Scientist: A phenylalanine on a helix sits at the heart of this site on a nucleotidyltransferase domain-containing protein from a Poribacteria bacterium.

The target sequence is: MPYTLVDKIIKAQRAENEKTRKQVLAAVTEILSAITLKYGFSEAYIFGSTVKKGKFHSESDVDIAIFNLSNQHFFSLMAEMSRRLERNVDLYQIEKMDEGLRRKVEEQGLLWKKQDLIF

The starting minibinder is: MNKKKFKKLKKKFKKIRKKLKKKGISLFIPSLGLDEFFKIIVDNYEYLKEQGKPGPAKEFAENLKAFLKSKGVSKKKISIIVGVVIVILLS

Co-folded model of the target and the binder:
């Protein structure tokens, strides 16, 4: 019984989840680019299920580690990203991360950098 | 905020945390530790005040709620933590 209705439903759900993952990743990248000057950061990692094929679900959080994020912007940046993405965002200051988690982020995360300004 | 006022507010926070612990209510302190967490709280609030927008305490409370929710803190504990922090910041 290798081809059940359940197998077809699961495959369709996996395809929809992967489509959502790609849309969320693109949205995160666009938002980071739009707000980099407002919050004064220029580098970040996107990590967790958002950057892992097949691991993102409809209720998945978005994990972001930001370089040189000032304390004064921490809560407001996370709130703005959560609002724009309409989902929970876990925000980290990479310099304050636990060493083991930081290593995983550097190994498995997608590095985002602010593009140079064009004259 | 000057260092003297910061230490005073942190002392109030620790005192309230101790009272709540006696009643069986443990306030969330992230792995950063209490000193660093409270510094982030104060820096965020002072920034919102400096922006001159109406309602900096309300905006700060919403931001802190979003953070605590992202760390898995229960809705009931979020209300307590945010209330305590706001009372301290406004004192």
């Amino acid at each position: 019984m290798p081809y059940t209705l359940v197998d077809k439903i699961i495959k369709a759900q996996r395809a929809e989840n992967e489509k959502t993952r790609k849309q969320v990743l693109a949205a995160v990248t666009e938002i980071l680019s739009a707000i980099t000057l407002k919050y004064g950061f220029s580098e970040a990692y996107i990590f967790g299920s958002t950057v892992k094929k097949g691991k993102f679900h409809s209720e998945s959080d978005v994990d972001i580690a930001i370089f040189n994020l000032s304390n004064q912007h921490f809560f407001s940046l996370m709130a703005e990203m959560s609002r724009r993405l309409e989902r929970n965002v876990d925000l980290y200051q990479i310099e304050k991360m636990d060493e083991g988690l930081r290593r995983k982020v550097e190994e498995q995360g997608l590095l985002w950098k602010k593009q140079d300004l064009i004259f | 905020m000057n260092k003297k006022k910061f230490k005073k507010l942190k002392k109030k926070f620790k005192k309230i945390r101790k009272k709540l612990k006696k009643k069986g209510i443990s306030l969330f302190i992230p792995s950063l530790g209490l000193d660093e967490f409270f510094k982030i709280i104060v820096d965020n609030y002072e920034y919102l005040k400096e922006q001159g927008k109406p309602g900096p305490a309300k905006e700060f409370a919403e931001n802190l709620k979003a953070f605590l929710k992202s760390k898995g803190v229960s809705k009931k504990k979020i209300s307590i933590i945010v209330g305590v922090v706001i009372v301290i910041l406004l004192s």

How do they meet?

Colleague: That residue is the target's Phe75, surrounded by Ile40, Ile41 and Asn44 from binder helix 2 and Phe60, Asn63, Leu64 and Phe67 from helix 3. All the structures and outcomes here are computed predictions, untested by experiment.

Scientist: What happens with the binder mutations E36R and D43S?

Colleague: They bring a large predicted loss. On helix 2, Glu36 forms a salt bridge with target Lys96, and Asp43 rests against target Asn71 and Gln72. The mutant has no reliable pose. Arginine may repel the lysine, but either mutation could be responsible.

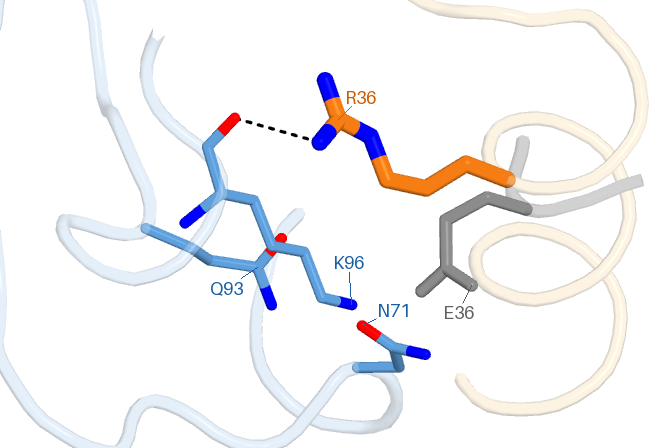
E36R is shown near target Asn71, Gln93 and Lys96, with the old side chain gray, the new one orange and target residues blue. Dashes in these pictures mark polar contacts in a single prediction; the description keeps to bonds found in a majority of the models.

Scientist: And F37L, in the same helix?

Colleague: It underperforms in silico. Binder Phe37 only grazes target Phe75, and the leucine mutant cannot be placed with confidence, so the contacts leave this unexplained.

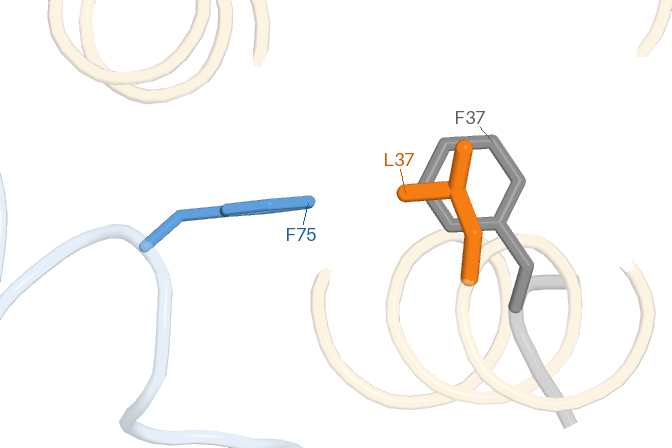
F37L is shown beside target Phe75.

Scientist: What about I41Y with F67Y?

Colleague: The predicted loss is large. Binder Ile41 lies against target Phe75, and binder Phe67 against target Phe74, Phe75 and Met78. No dependable complex emerges with the tyrosines. Their added bulk and hydroxyls may suit this greasy patch poorly.

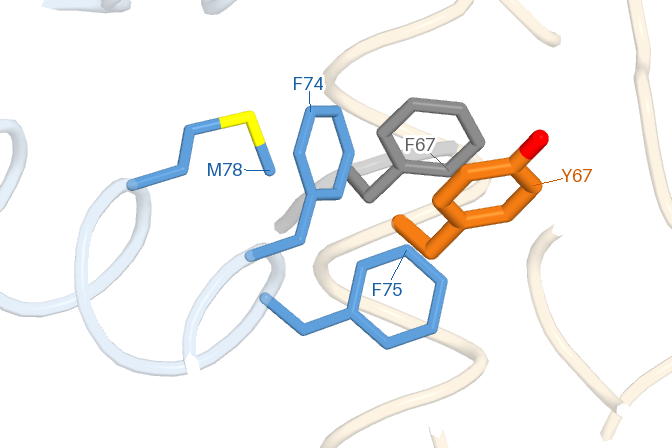
F67Y is overlaid on the earlier pose, with target Phe74, Phe75 and Met78.

Scientist: How does Y47E fare?

Colleague: It underperforms badly in silico. The ring of Tyr47, on helix 2, leans on target Gln72 and His73. Glutamate probably cannot replace that broad surface, though the mutant's placement is uncertain.

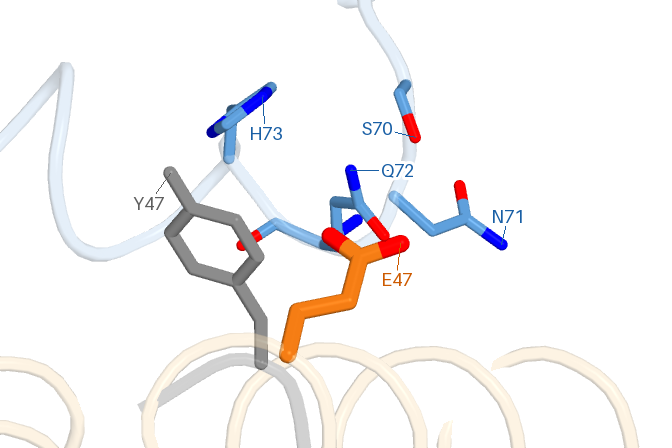
Y47E is overlaid on the earlier pose, near target Gln72 and His73.

Scientist: And K39E?

Colleague: That gives a predicted loss, so the starting design remains the baseline. Lys39 on helix 2 just brushes target Asn71, and the mutant has no trustworthy pose. So faint a contact explains little.

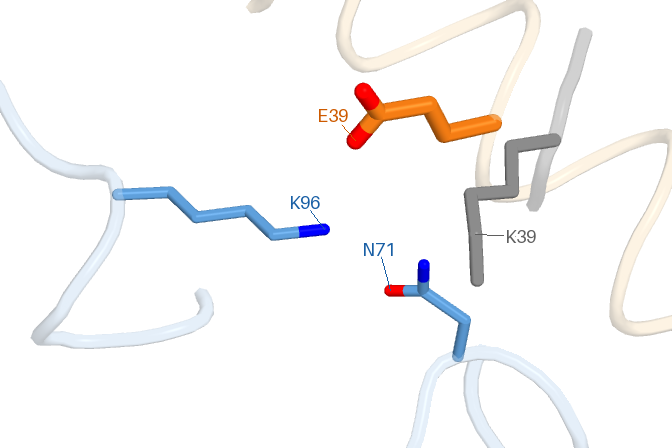
K39E is shown with target Asn71 and Lys96.

Scientist: What does A66V do on helix 3?

Colleague: It outperforms the baseline in silico and replaces it. Alanine hardly reaches target Met78 and Ala79, whereas valine nestles against both, plausibly filling a hydrophobic gap. Binder Asn44 also trades a hydrogen bond to the backbone of target Asn71 for one to target Ser76.

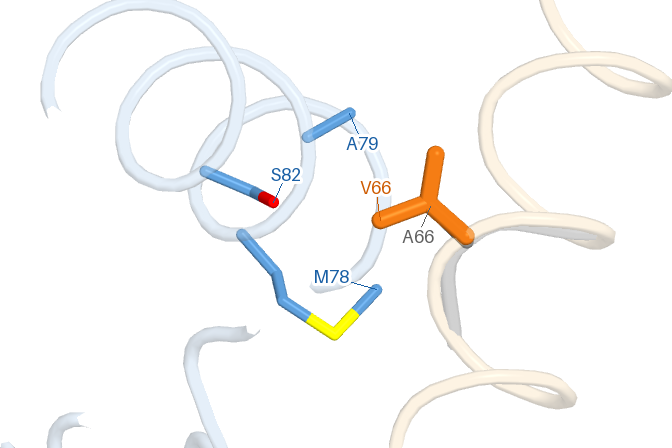
A66V is shown with target Met78, Ala79 and Ser82.

Scientist: With that valine kept, what about I40K?

Colleague: It yields a predicted gain and joins the baseline. Lysine keeps isoleucine's packing against target Asn71, Phe74 and Phe75 and adds a hydrogen bond to target Gln93. Its greasy stem and polar tip seem to suit this spot. The gain comes despite the like charge of target Lys96 nearby, and despite lost contacts from binder Asp43 and Asn44 to target Asn71, Gln72 and Phe75.

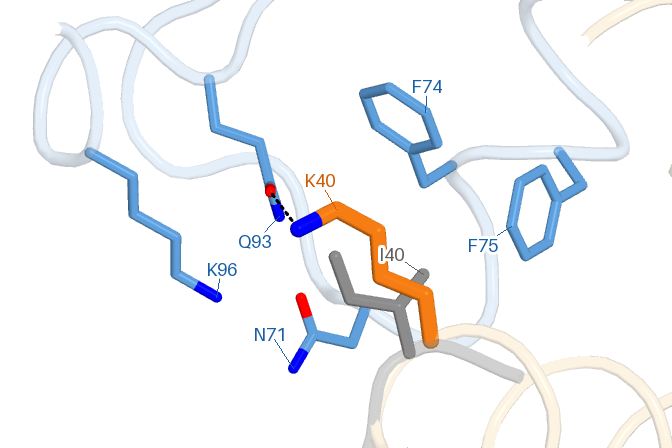
I40K is shown among target Asn71, Phe74, Phe75, Gln93 and Lys96.

Scientist: What comes of E36K?

Colleague: A large predicted loss follows. Binder Glu36 pairs with target Lys96, and lysine would turn that attraction into repulsion. The mutant's pose is unresolved, but this lone mutation suggests the salt bridge matters.

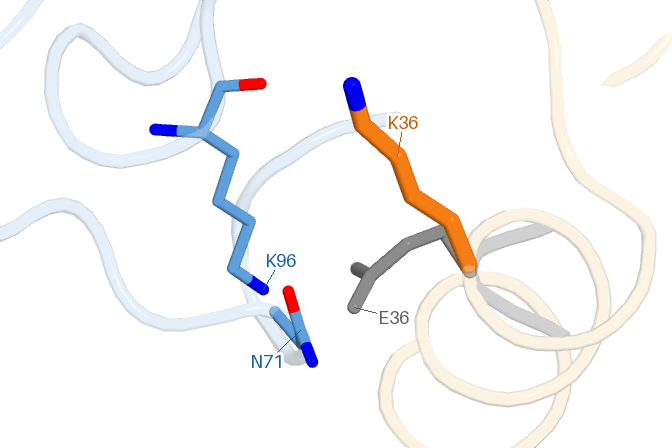
E36K is overlaid on the earlier pose, with target Asn71 and Lys96.

Scientist: And N63D together with F67R?

Colleague: The pair underperforms heavily in silico, with no convincing pose. In the baseline, binder Asn63 touches target Phe75 and Ala79 and hydrogen-bonds to target Ser76, while binder Phe67 covers the hydrophobic patch. Burying charge at either position could be costly.

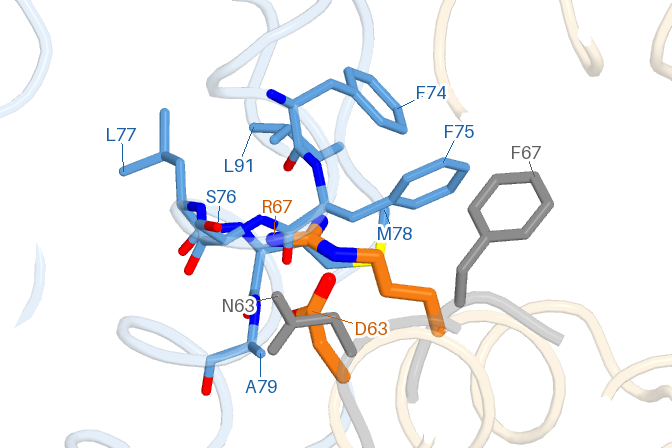
F67R and N63D are overlaid on the earlier pose, near target Phe74, Phe75, Ser76 and Met78.

Scientist: How about F67L?

Colleague: The result is a large predicted loss. Leucine still meets target Phe75 and Met78 but exchanges target Phe74 for Ala79. Binder Asn63 loses its packing on target Phe75, and binder Val66 on target Met78, although binder Lys71 gains a hydrogen bond to target Asn88. Hydrophobicity alone appears insufficient, and the ring's size and shape may help seat helix 3.

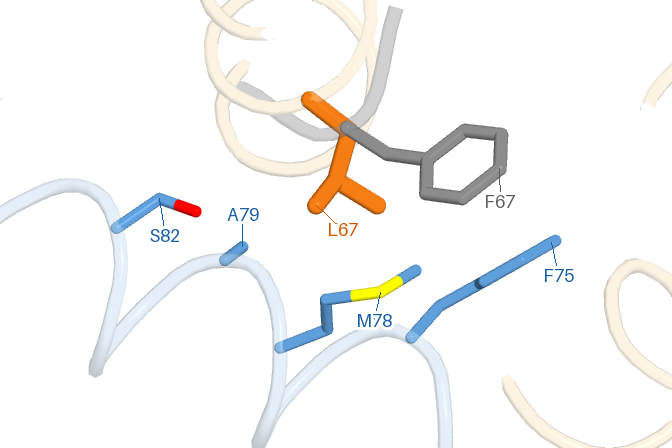
F67L is shown with target Phe75, Met78, Ala79 and Ser82, the old binder overlaid on the new pose.

Scientist: What about E36D with F37D?

Colleague: This mutant underperforms sharply in silico and cannot be reliably positioned. Binder Asp36 keeps the charge but may fall short of target Lys96. Binder Phe37, which now rests on target Phe75, gives way to a charged group. The effects cannot be separated.

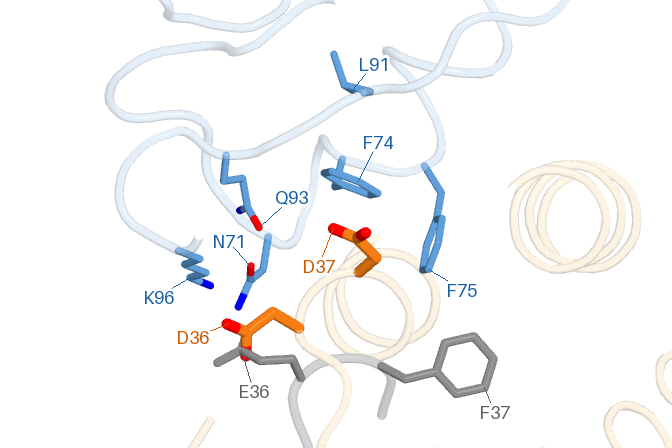
E36D and F37D are overlaid on the earlier pose, near target Phe74, Phe75 and Lys96.

Scientist: And V66I?

Colleague: It is essentially a tie in silico, so Val66 stays in the baseline. Both side chains contact target Met78 and Ala79, and the extra carbon seems to add little.

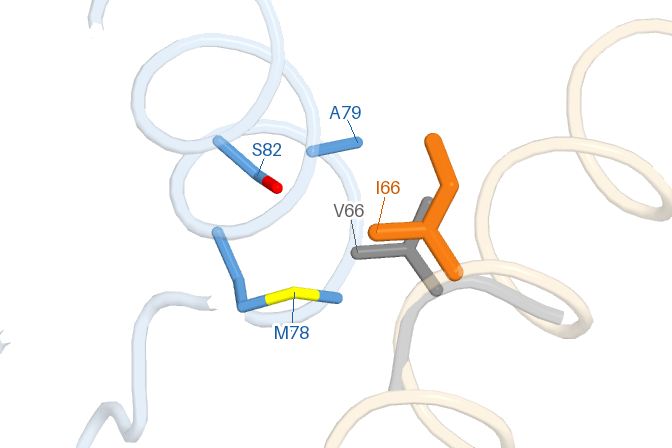
V66I is shown with target Met78, Ala79 and Ser82.

Scientist: How do N63G and F67V fare together?

Colleague: They produce a large predicted loss and an uncertain pose. Glycine removes the side chain that bonds to target Ser76 and may loosen helix 3. Valine offers target Phe74, Phe75 and Met78 much less surface than phenylalanine. Either could contribute.

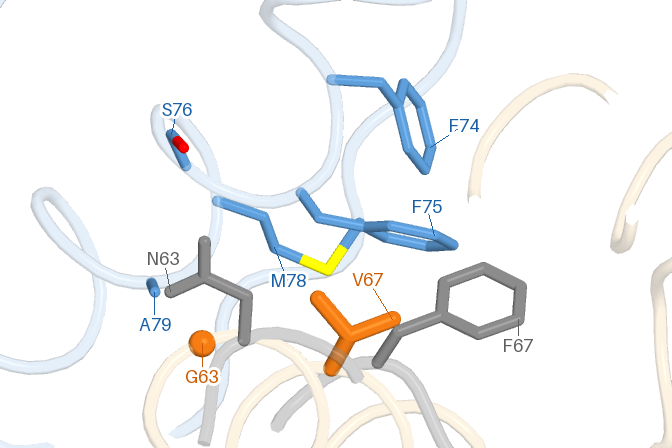
F67V and N63G are shown near target Phe74, Phe75, Ser76 and Met78.

Scientist: What of E36K combined with I41Y?

Colleague: It underperforms by a wide margin in silico, without a credible pose. The binder gives up its partner for target Lys96 and puts a bulkier residue beside target Phe75. Since E36K alone already causes a large loss, this says little about tyrosine.

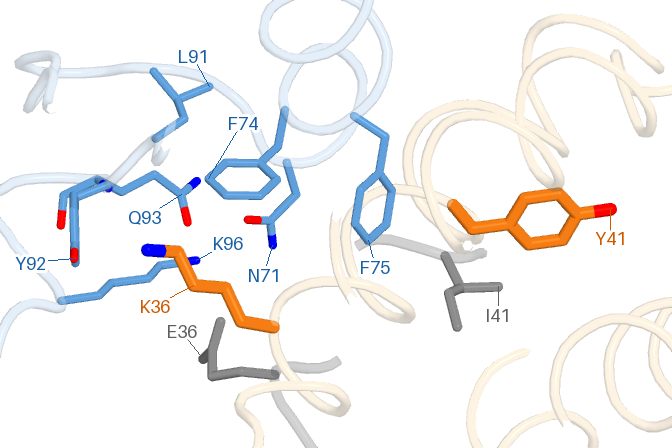
E36K and I41Y are overlaid on the earlier pose, near target Phe74, Phe75 and Lys96.

Scientist: And K40W?

Colleague: The predicted loss is steep, and the mutant's placement is unclear. Isoleucine and lysine both fit against target Asn71, Phe74 and Phe75, so a wide, rigid ring may crowd that space. Lysine's hydrogen bond to target Gln93 goes too.

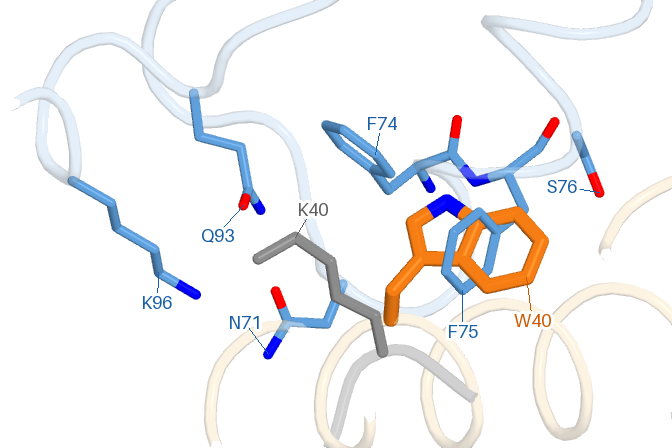
K40W is overlaid on the earlier pose, near target Asn71, Phe74, Phe75 and Gln93.

Scientist: What happens with S31E and F60M?

Colleague: Together they give a predicted gain, and both enter the baseline. Binder position 31, in a loop, makes no lasting target contact as either residue. Binder Met60 touches target Phe75 as phenylalanine does. Its flexibility might ease the fit, but the contacts do not reveal which mutation helps.

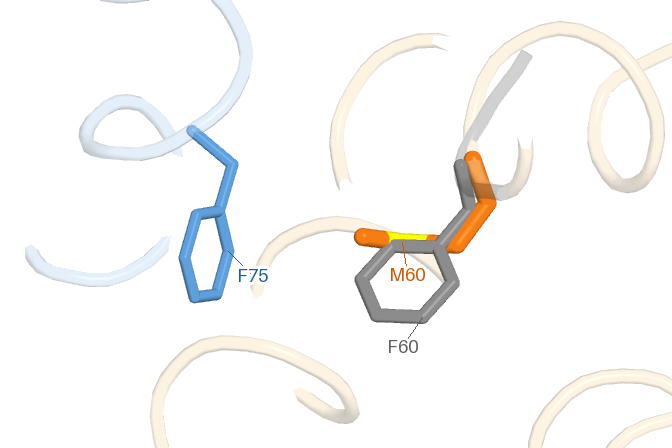
F60M is shown beside target Phe75.

Scientist: And E31S with Y47W?

Colleague: This mutant outperforms the baseline in silico and takes its place. The restored loop serine still has no stable target contact. Tryptophan keeps tyrosine's contacts with target Gln72 and His73, reaches target Tyr39 and hydrogen-bonds to that histidine. The larger ring is the likelier cause, though it is not tested alone.

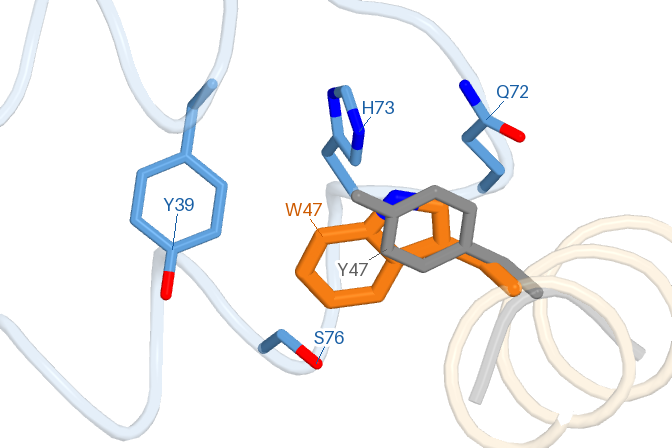
Y47W is shown with target Tyr39, Gln72, His73 and Ser76.

Scientist: Which design is best overall?

Colleague: The one carrying I40K, Y47W, F60M and A66V, which shows a large predicted gain over the start and a confidently modelled interface.

Its sequence is: MNKKKFKKLKKKFKKIRKKLKKKGISLFIPSLGLDEFFKKIVDNYEWLKEQGKPGPAKEMAENLKVFLKSKGVSKKKISIIVGVVIVILLS

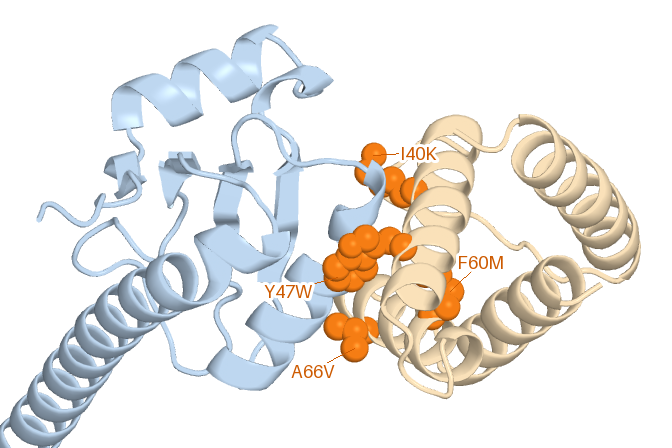
The final complex is shown with the target pale blue, the binder pale orange and side chains that differ from the start as orange spheres.

Scientist: So what does this target want from a binder?

Colleague: The predictions favor a hydrophobic cradle around target Phe75, built from binder Phe37, Ile41, Met60, Leu64 and Phe67, with valine or isoleucine at binder position 66 against target Met78 and Ala79. They also favor a slender lysine at binder position 40, reaching target Gln93, and a large aromatic at 47, beside target His73.

Polar contacts frame this core. Binder Glu36 pairs with target Lys96, and binder Asn44 and Asn63 hydrogen-bond to target Ser76. Binder Lys71 forms a salt bridge with target Asp90, although no mutant probes it.

In the binder, the predictions disfavor positive charge at 36, leucine at 37 or 67, glutamate at 39 or 47, and tryptophan at 40. Replacements at 41 and 63 lose only in combination with other mutations, so the case against them is weaker.